# Designing a minibinder against a Sphingomonas DUF6916 protein

The site on this DUF6916 family protein from Sphingomonas posed a problem of mixed chemistry. Its strands exposed valine, leucine and proline side chains alongside glutamates and an arginine, so a binder had to cover nonpolar surface without stranding nearby charges.

Target sequence: MTEAMVAIERFAPCVGQAFSIGDAPDGPALKLVEASPLTAHGNAVRAPFVLLFQSAHVPMLQQASYRLANPTAGTLDIFLVPVGRDAAGTLYEAVFN

Starting minibinder, 81 residues: SKNEPDVAAVFRYAYRRGRISSDPEGLKEDLKEITRMAIDFAFEAGAEEVKIDEDKVAEELHLEFGVDKDLVKEAVREVLQ

All structures and binding changes described here were predicted computationally, and none was confirmed by measurement. A script chose the mutations, and each mutant was compared with its parent, the best design up to that point.

In the starting model, binder Tyr13 on helix 1 and Phe41 on helix 2 covered the nonpolar surface around target Val83 and Gly84. Binder Arg12 and Arg16 paired with target Glu93, binder Arg17 with target Glu34, and binder Glu44 with target Arg85.

## The helical face and its charged rim

Applied together, p.Val10Leu and p.Glu44Gln were predicted to be detrimental to binding. Binder Leu10 rested on target Val83, which valine had only grazed, but Gln44 reduced the salt bridge with target Arg85 to a hydrogen bond. The lost charge may have outweighed the added packing.

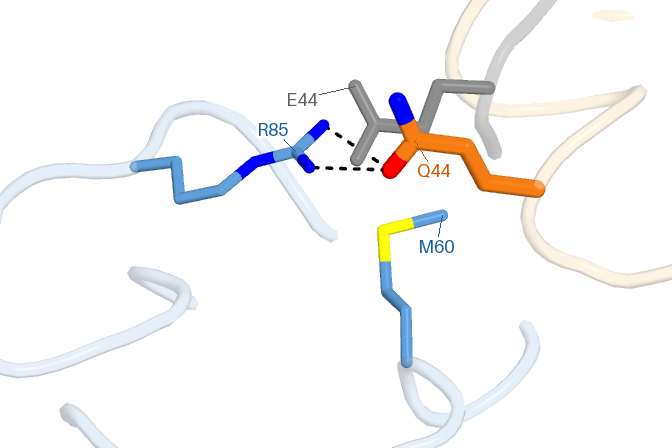
Mutation p.Glu44Gln near target Met60 and Arg85, with the old side chain in gray, the new one in orange and target residues in blue. These views use one predicted model apiece and draw its polar contacts as dashes; the description keeps to bonds found in a majority of the models.

The mutant with p.Ala9Phe and p.Tyr13Arg was modelled as a far looser binder than the parent. No reliable pose emerged. Binder Ala9 had sat close to target Val81, Val83 and Glu93, perhaps leaving no room for a ring, while Tyr13 had covered target Leu52, Val83, Gly84 and Leu91, a largely nonpolar setting for a new charge.

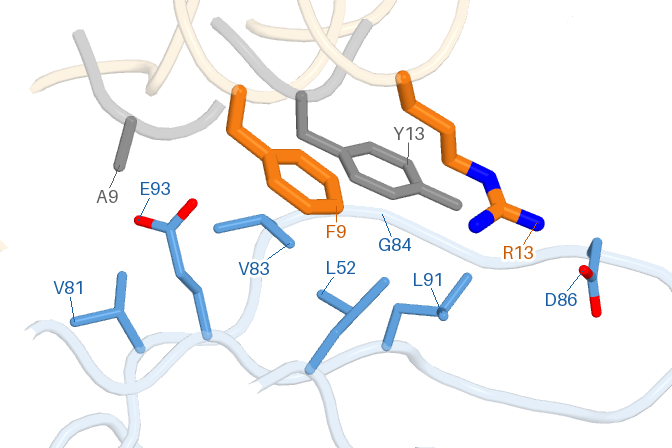
Mutations p.Tyr13Arg and p.Ala9Phe, overlaid on the parent's pose, near target Leu52, Val81, Val83, Leu91 and Glu93.

Computationally, the binder carrying p.Glu4Gln, p.Arg12Lys and p.Arg16Met bound less favorably than the parent. Both arginines' salt bridges to target Glu93 disappeared: binder Lys12 only brushed it and Met16 found no stable partner. Lysine kept the charge, but perhaps lacked arginine's reach and hydrogen-bonding geometry. Binder position 4 stayed marginal, near target Gln63.

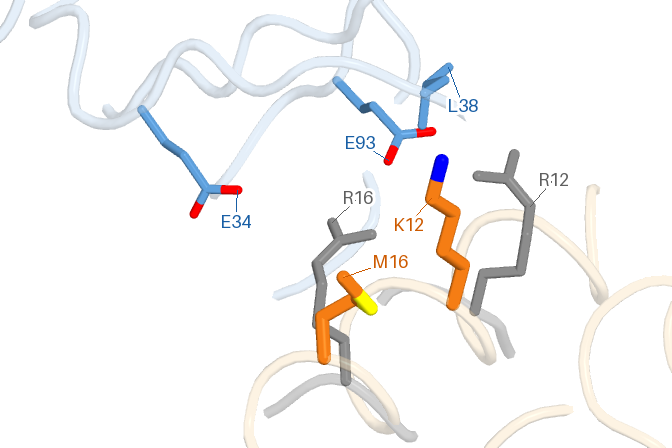
Mutations p.Arg16Met and p.Arg12Lys near target Glu34, Leu38 and Glu93.

Calculations indicated that p.Ala45Asp with p.Leu63Ile disfavored complex formation. Binder Asp45 gained a salt bridge to target Arg85 and lay against target Met60, but binder Phe41 lost its own contact with that methionine. Binder Ile63 withdrew from target His41, and the backbone hydrogen bond between binder Asp6 and target Gln63 vanished. The new ion pair apparently did not repay these losses.

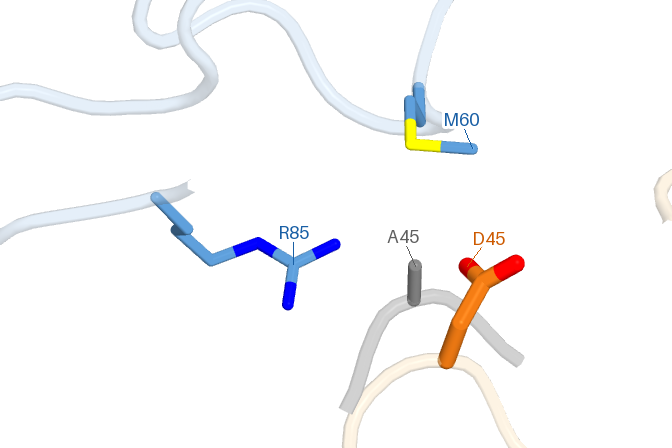
Mutation p.Ala45Asp near target Met60 and Arg85, with the parent overlaid on the mutant's pose.

Combining p.Arg12Glu and p.Arg16Lys was predicted to be highly detrimental. The binder could not be placed with confidence. Both arginines had paired with target Glu93, and a glutamate at binder position 12 would be expected to repel it. All of these mutants were discarded.

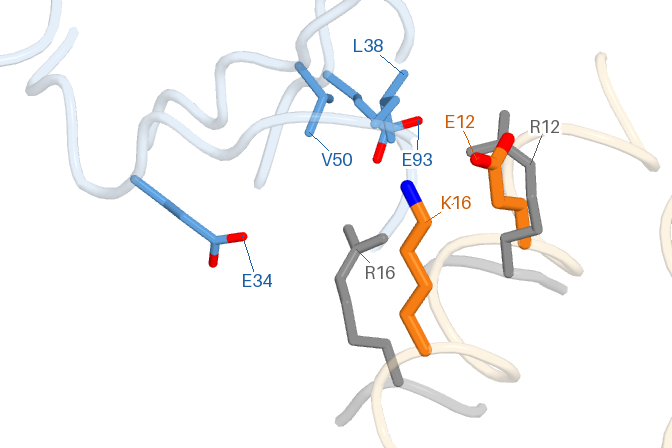
Mutations p.Arg16Lys and p.Arg12Glu near target Glu34, Leu38, Val50 and Glu93.

## Around the target's Val81–Arg85 strand

With p.Lys2Val and p.Ala14Asn, the mutant was predicted to bind more tightly than the parent. The contacts did not explain why. Neither original residue had engaged the target; binder Val2 still did not, Asn14 only skimmed target Val83, and binder Arg17 lost its salt bridge to target Glu34. Both mutations were carried forward.

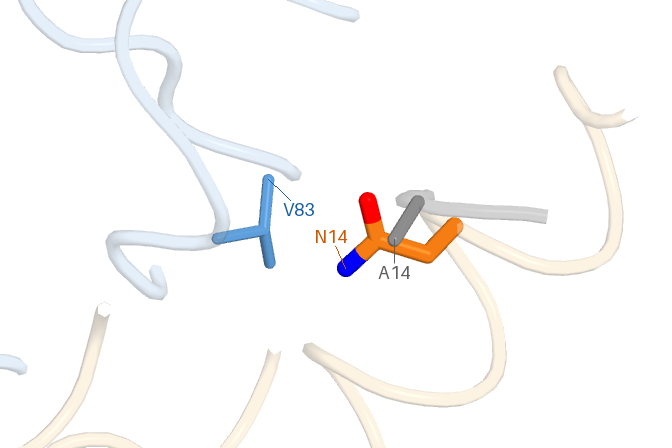
Mutation p.Ala14Asn beside target Val83.

In the calculations, the binder carrying p.Pro5Phe, p.Val10Ile and p.Phe41Arg bound far less favorably than this new parent. Its pose was unresolved. Binder Pro5 had leaned on target Pro82, binder Val10 on target Val83, and binder Phe41 across target Met60 and Pro82 through Gly84. Arginine would put a charge on that nonpolar patch, near target Arg85, though the other mutations may also have contributed.

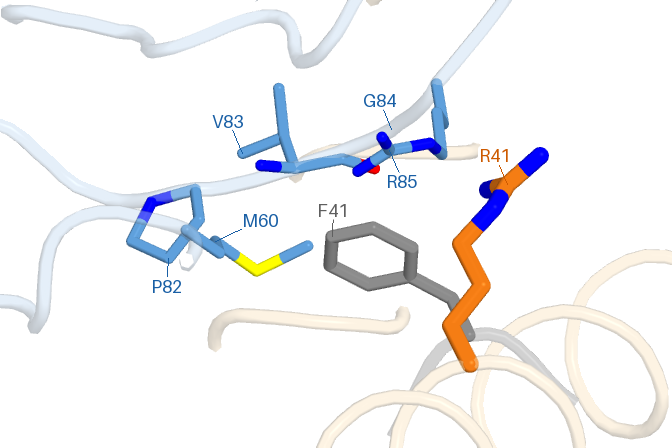
Mutation p.Phe41Arg, overlaid on the parent's pose, near target Met60, Pro82, Val83, Gly84 and Arg85.

On its own, p.Tyr13Arg was computed to disfavor complex formation. Binder Arg13 kept contact with target Val83 but gave up target Leu52, suggesting that a flexible, charged chain covered this surface less well than a ring. The penalty was milder than when p.Ala9Phe accompanied it, which cast suspicion on Phe9, although the parents differed.

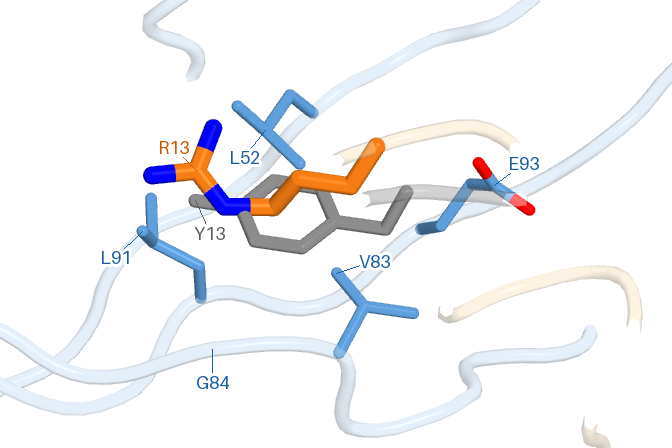
Mutation p.Tyr13Arg near target Leu52, Val83, Gly84, Leu91 and Glu93.

Together, p.Pro5Trp, p.Tyr13Met and p.Phe41Lys were predicted to harm binding severely. No dependable complex was modelled. The binder had lost both rings flanking target Val83, along with the proline against target Pro82, and the individual costs could not be separated.

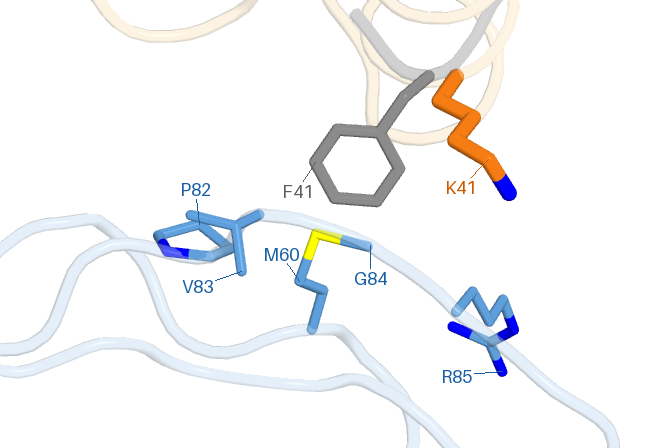
Mutation p.Phe41Lys, overlaid on the parent's pose, near target Met60, Pro82, Val83, Gly84 and Arg85.

The mutant with p.Glu4Ser, p.Val10Tyr and p.Asn14Ile was modelled as a far tighter binder than the parent. Where valine had reached only target Val83, binder Tyr10 lay along target Val81, Pro82 and Val83 and hydrogen-bonded to the Pro82 backbone. Tyrosine plausibly suited this strand by offering both a flat surface and a polar tip.

Binder Ser4 added a backbone hydrogen bond to target Gln63, whereas Ile14 made no lasting contact. Binder Asp6 also settled against target Val81, and binder Arg12 against target Leu38 and Val95. The gain belonged to the set, and all three mutations entered the new parent.

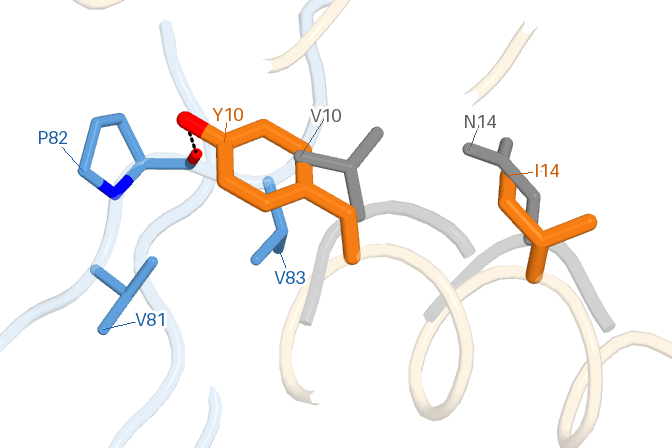
Mutations p.Val10Tyr and p.Asn14Ile near target Val81, Pro82 and Val83.

Computationally, the binder carrying only p.Phe41Leu bound much less favorably. Binder Leu41 retained target Val83 and Gly84 but no longer reached target Met60, Pro82 or Arg85. The pose shifted, breaking the backbone hydrogen bonds from binder Ser4 and Asp6 to target Gln63 and bringing Asp6 near the like charge of target Glu93. Hydrophobicity alone seemed insufficient; the ring's breadth probably held the binder in register.

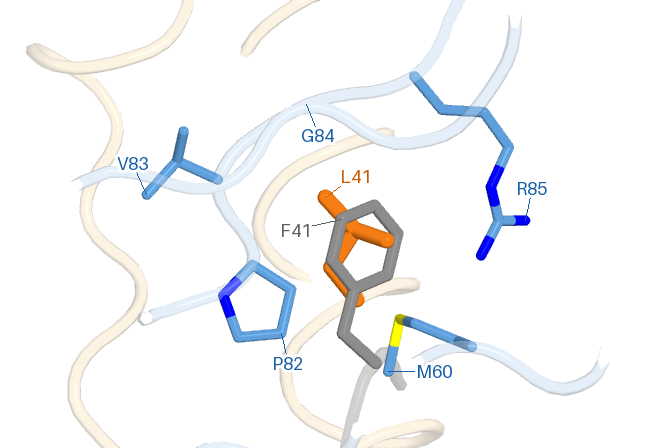
Mutation p.Phe41Leu near target Met60, Pro82, Val83, Gly84 and Arg85.

Calculations indicated that p.Tyr10Arg with p.Glu44Leu strongly disfavored the complex. Binder Arg10 hydrogen-bonded to the backbone of target Val83 instead of Pro82 and packed against Val83 alone. Binder Leu44 kept contact with target Met60 but could not pair with target Arg85. Either loss could have mattered.

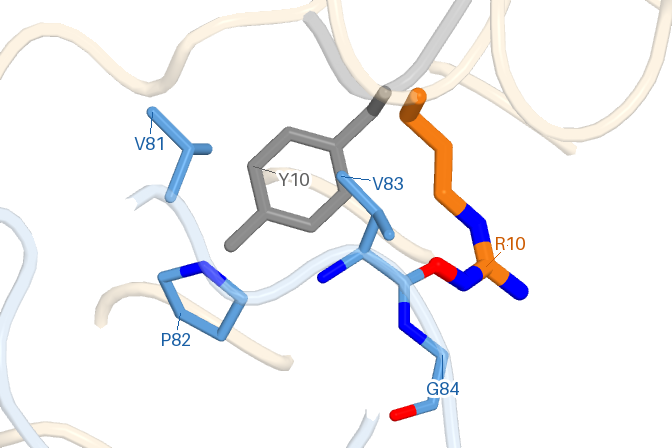
Mutation p.Tyr10Arg near target Val81, Pro82, Val83 and Gly84.

## Helix 1 and the adjoining loops

Applied to the same parent, p.Tyr10Leu, p.Arg16Trp and p.Glu64Ser were predicted to be very detrimental. Binder Leu10 touched only target Val83 and offered no hydrogen bond. Binder Arg16 had by then paired with target Glu34 and hydrogen-bonded to target Ser36; tryptophan lay against target Ser36 and Val50 but replaced neither polar interaction. Binder position 64 remained at the fringe of target His41, so the first two mutations were the likelier causes.

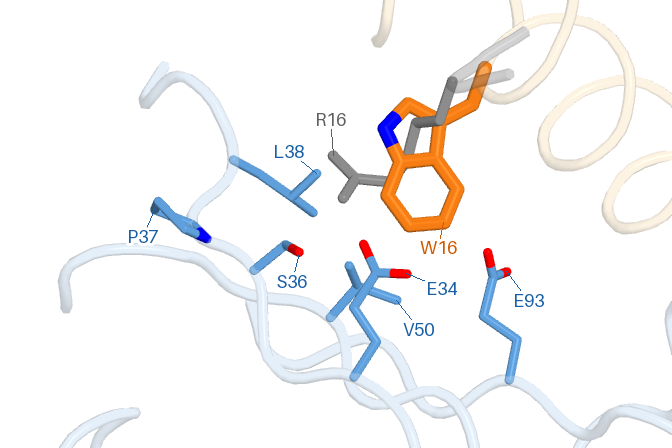
Mutation p.Arg16Trp near target Glu34, Ser36, Leu38, Val50 and Glu93.

The mutant with p.Ile14Asn was predicted to be a tighter binder than the parent. Neither side chain made sustained contact with the target, although neighboring binder Tyr13 gained packing against target Gly84. The effect was presumably indirect, and it suggested that the earlier large gain had come despite Ile14. This reversion was carried forward.

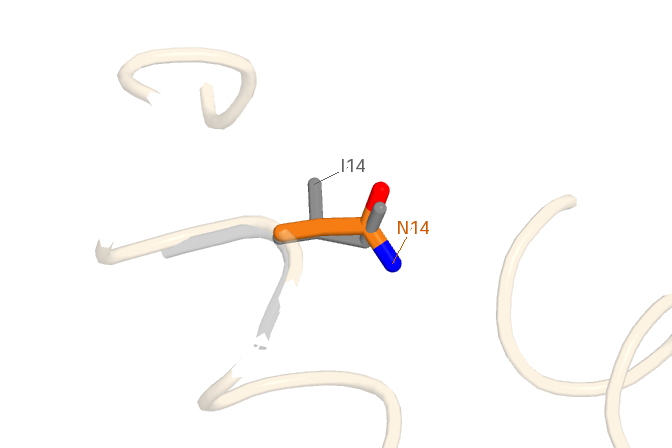
Mutation p.Ile14Asn, with no target residue close enough to be drawn.

In the calculations, the binder carrying p.Ala9Lys, p.Tyr13Phe and p.Ala45Val bound far less favorably than the updated parent. It had no credible pose. Binder Ala9 had fitted against target Val81, and binder Ala45 against target Met60 and Gln62, so larger side chains may have crowded the interface. The cost of removing the hydroxyl from binder Tyr13 was not isolated.

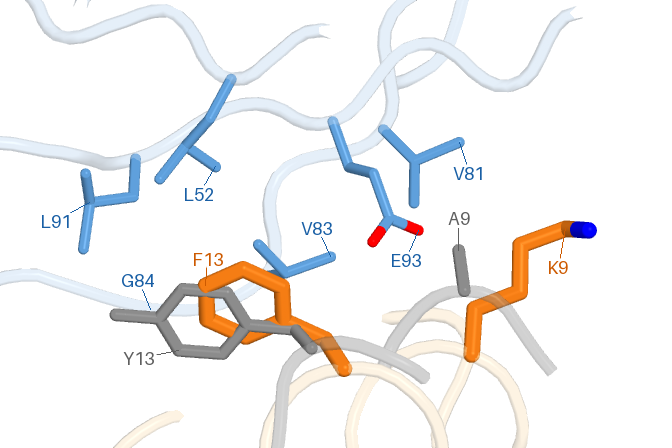
Mutations p.Tyr13Phe and p.Ala9Lys near target Leu52, Val81, Val83, Leu91 and Glu93.

By itself, p.Tyr10Phe was computed to disfavor complex formation strongly. Deleting just the hydroxyl left the binder without a trustworthy pose, pointing to the hydrogen bond with the backbone of target Pro82 as an anchor for the ring. Earlier designs had docked with valine here, however, so that bond was not a universal requirement.

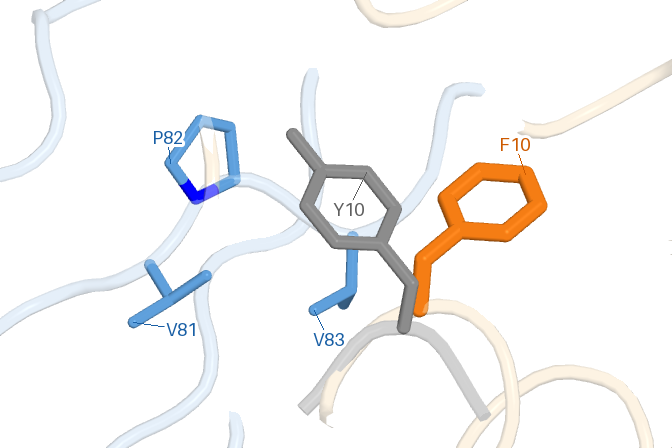
Mutation p.Tyr10Phe near target Val81, Pro82 and Val83.

The pair p.Pro5Arg and p.Gly46Glu was predicted to be highly detrimental. The pose was again uncertain, and the parent's contacts offered little explanation: binder Pro5 only grazed target Gln63, and binder Gly46 had no stable partner. Proline's rigidity or glycine's backbone freedom may have shaped the binder's loops.

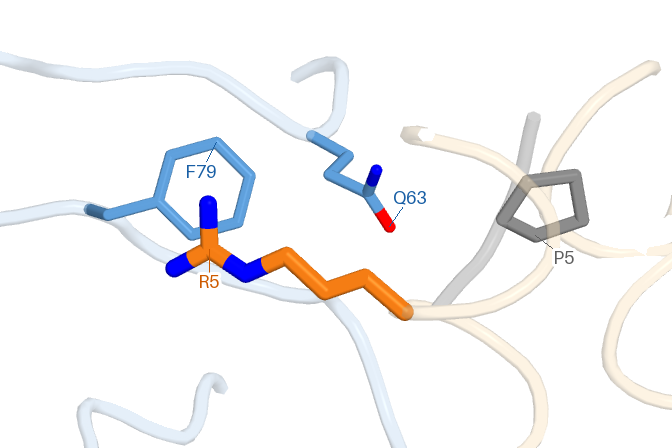
Mutation p.Pro5Arg, overlaid on the parent's pose, near target Gln63 and Phe79.

The mutant with p.Pro5Leu, p.Glu44Ser and p.Lys51Glu was modelled as a far looser binder than the parent. Binder Ser44 lost the salt bridge to target Arg85 and merely brushed target Met60, while binder Leu5 and Glu51 stayed clear of the target. The missing ion pair was the visible loss, though replacing the proline may have added to it.

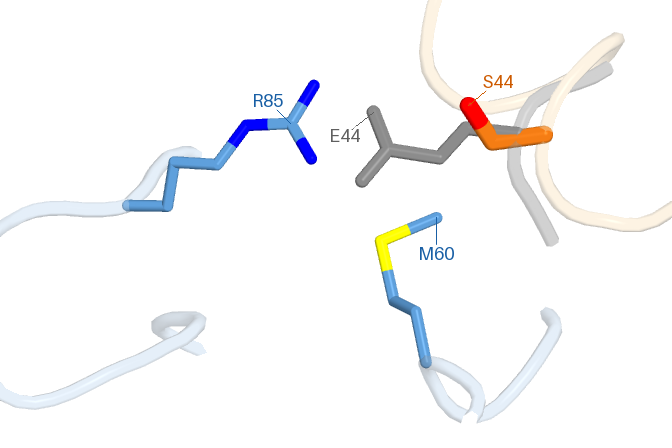
Mutation p.Glu44Ser near target Met60 and Arg85.

## The interface as a whole

The best design was the mutant produced by the p.Ile14Asn reversion. Relative to the start it carried p.Lys2Val, p.Glu4Ser, p.Val10Tyr and p.Ala14Asn, and it was predicted to bind far better, with a confidently modelled interface.

Final sequence: SVNSPDVAAYFRYNYRRGRISSDPEGLKEDLKEITRMAIDFAFEAGAEEVKIDEDKVAEELHLEFGVDKDLVKEAVREVLQ

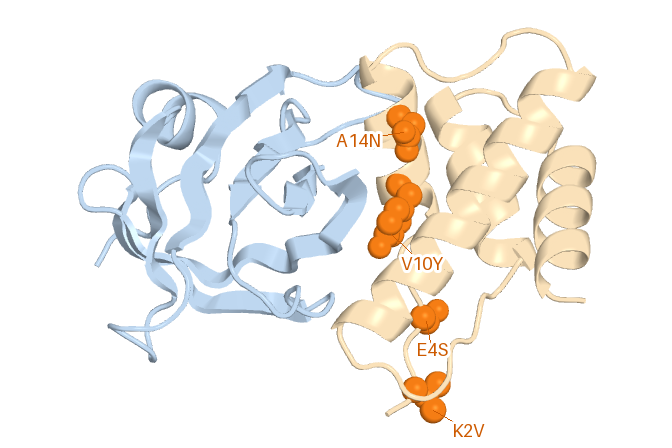
The final complex, with the target in pale blue, the binder in pale orange and side chains that differ from the start as orange spheres.

The predictions favored aromatic side chains around target Val83. Binder position 10 did best as tyrosine, with its hydrogen bond to the backbone of target Pro82; position 13 as tyrosine, over target Leu52 and Leu91; and position 41 as phenylalanine, spanning target Met60 to Arg85. Single substitutions supported each choice.

At the rim, the predictions favored complementary charges: binder Arg12 against target Glu93, binder Arg16 and Arg17 against target Glu34, and binder Glu44 against target Arg85. They also favored keeping alanine at binder positions 9 and 45, Pro5 and Gly46 in the loops, and the backbone hydrogen bonds from binder Ser4 and Asp6 to target Gln63, though this evidence came from combined mutations. Away from direct contact, asparagine was preferred to isoleucine at binder position 14. The changes to avoid, by these predictions, were shrinking or charging the aromatic positions, removing the Tyr10 hydroxyl, enlarging the close-fitting alanines, and neutralizing or reversing the paired charges.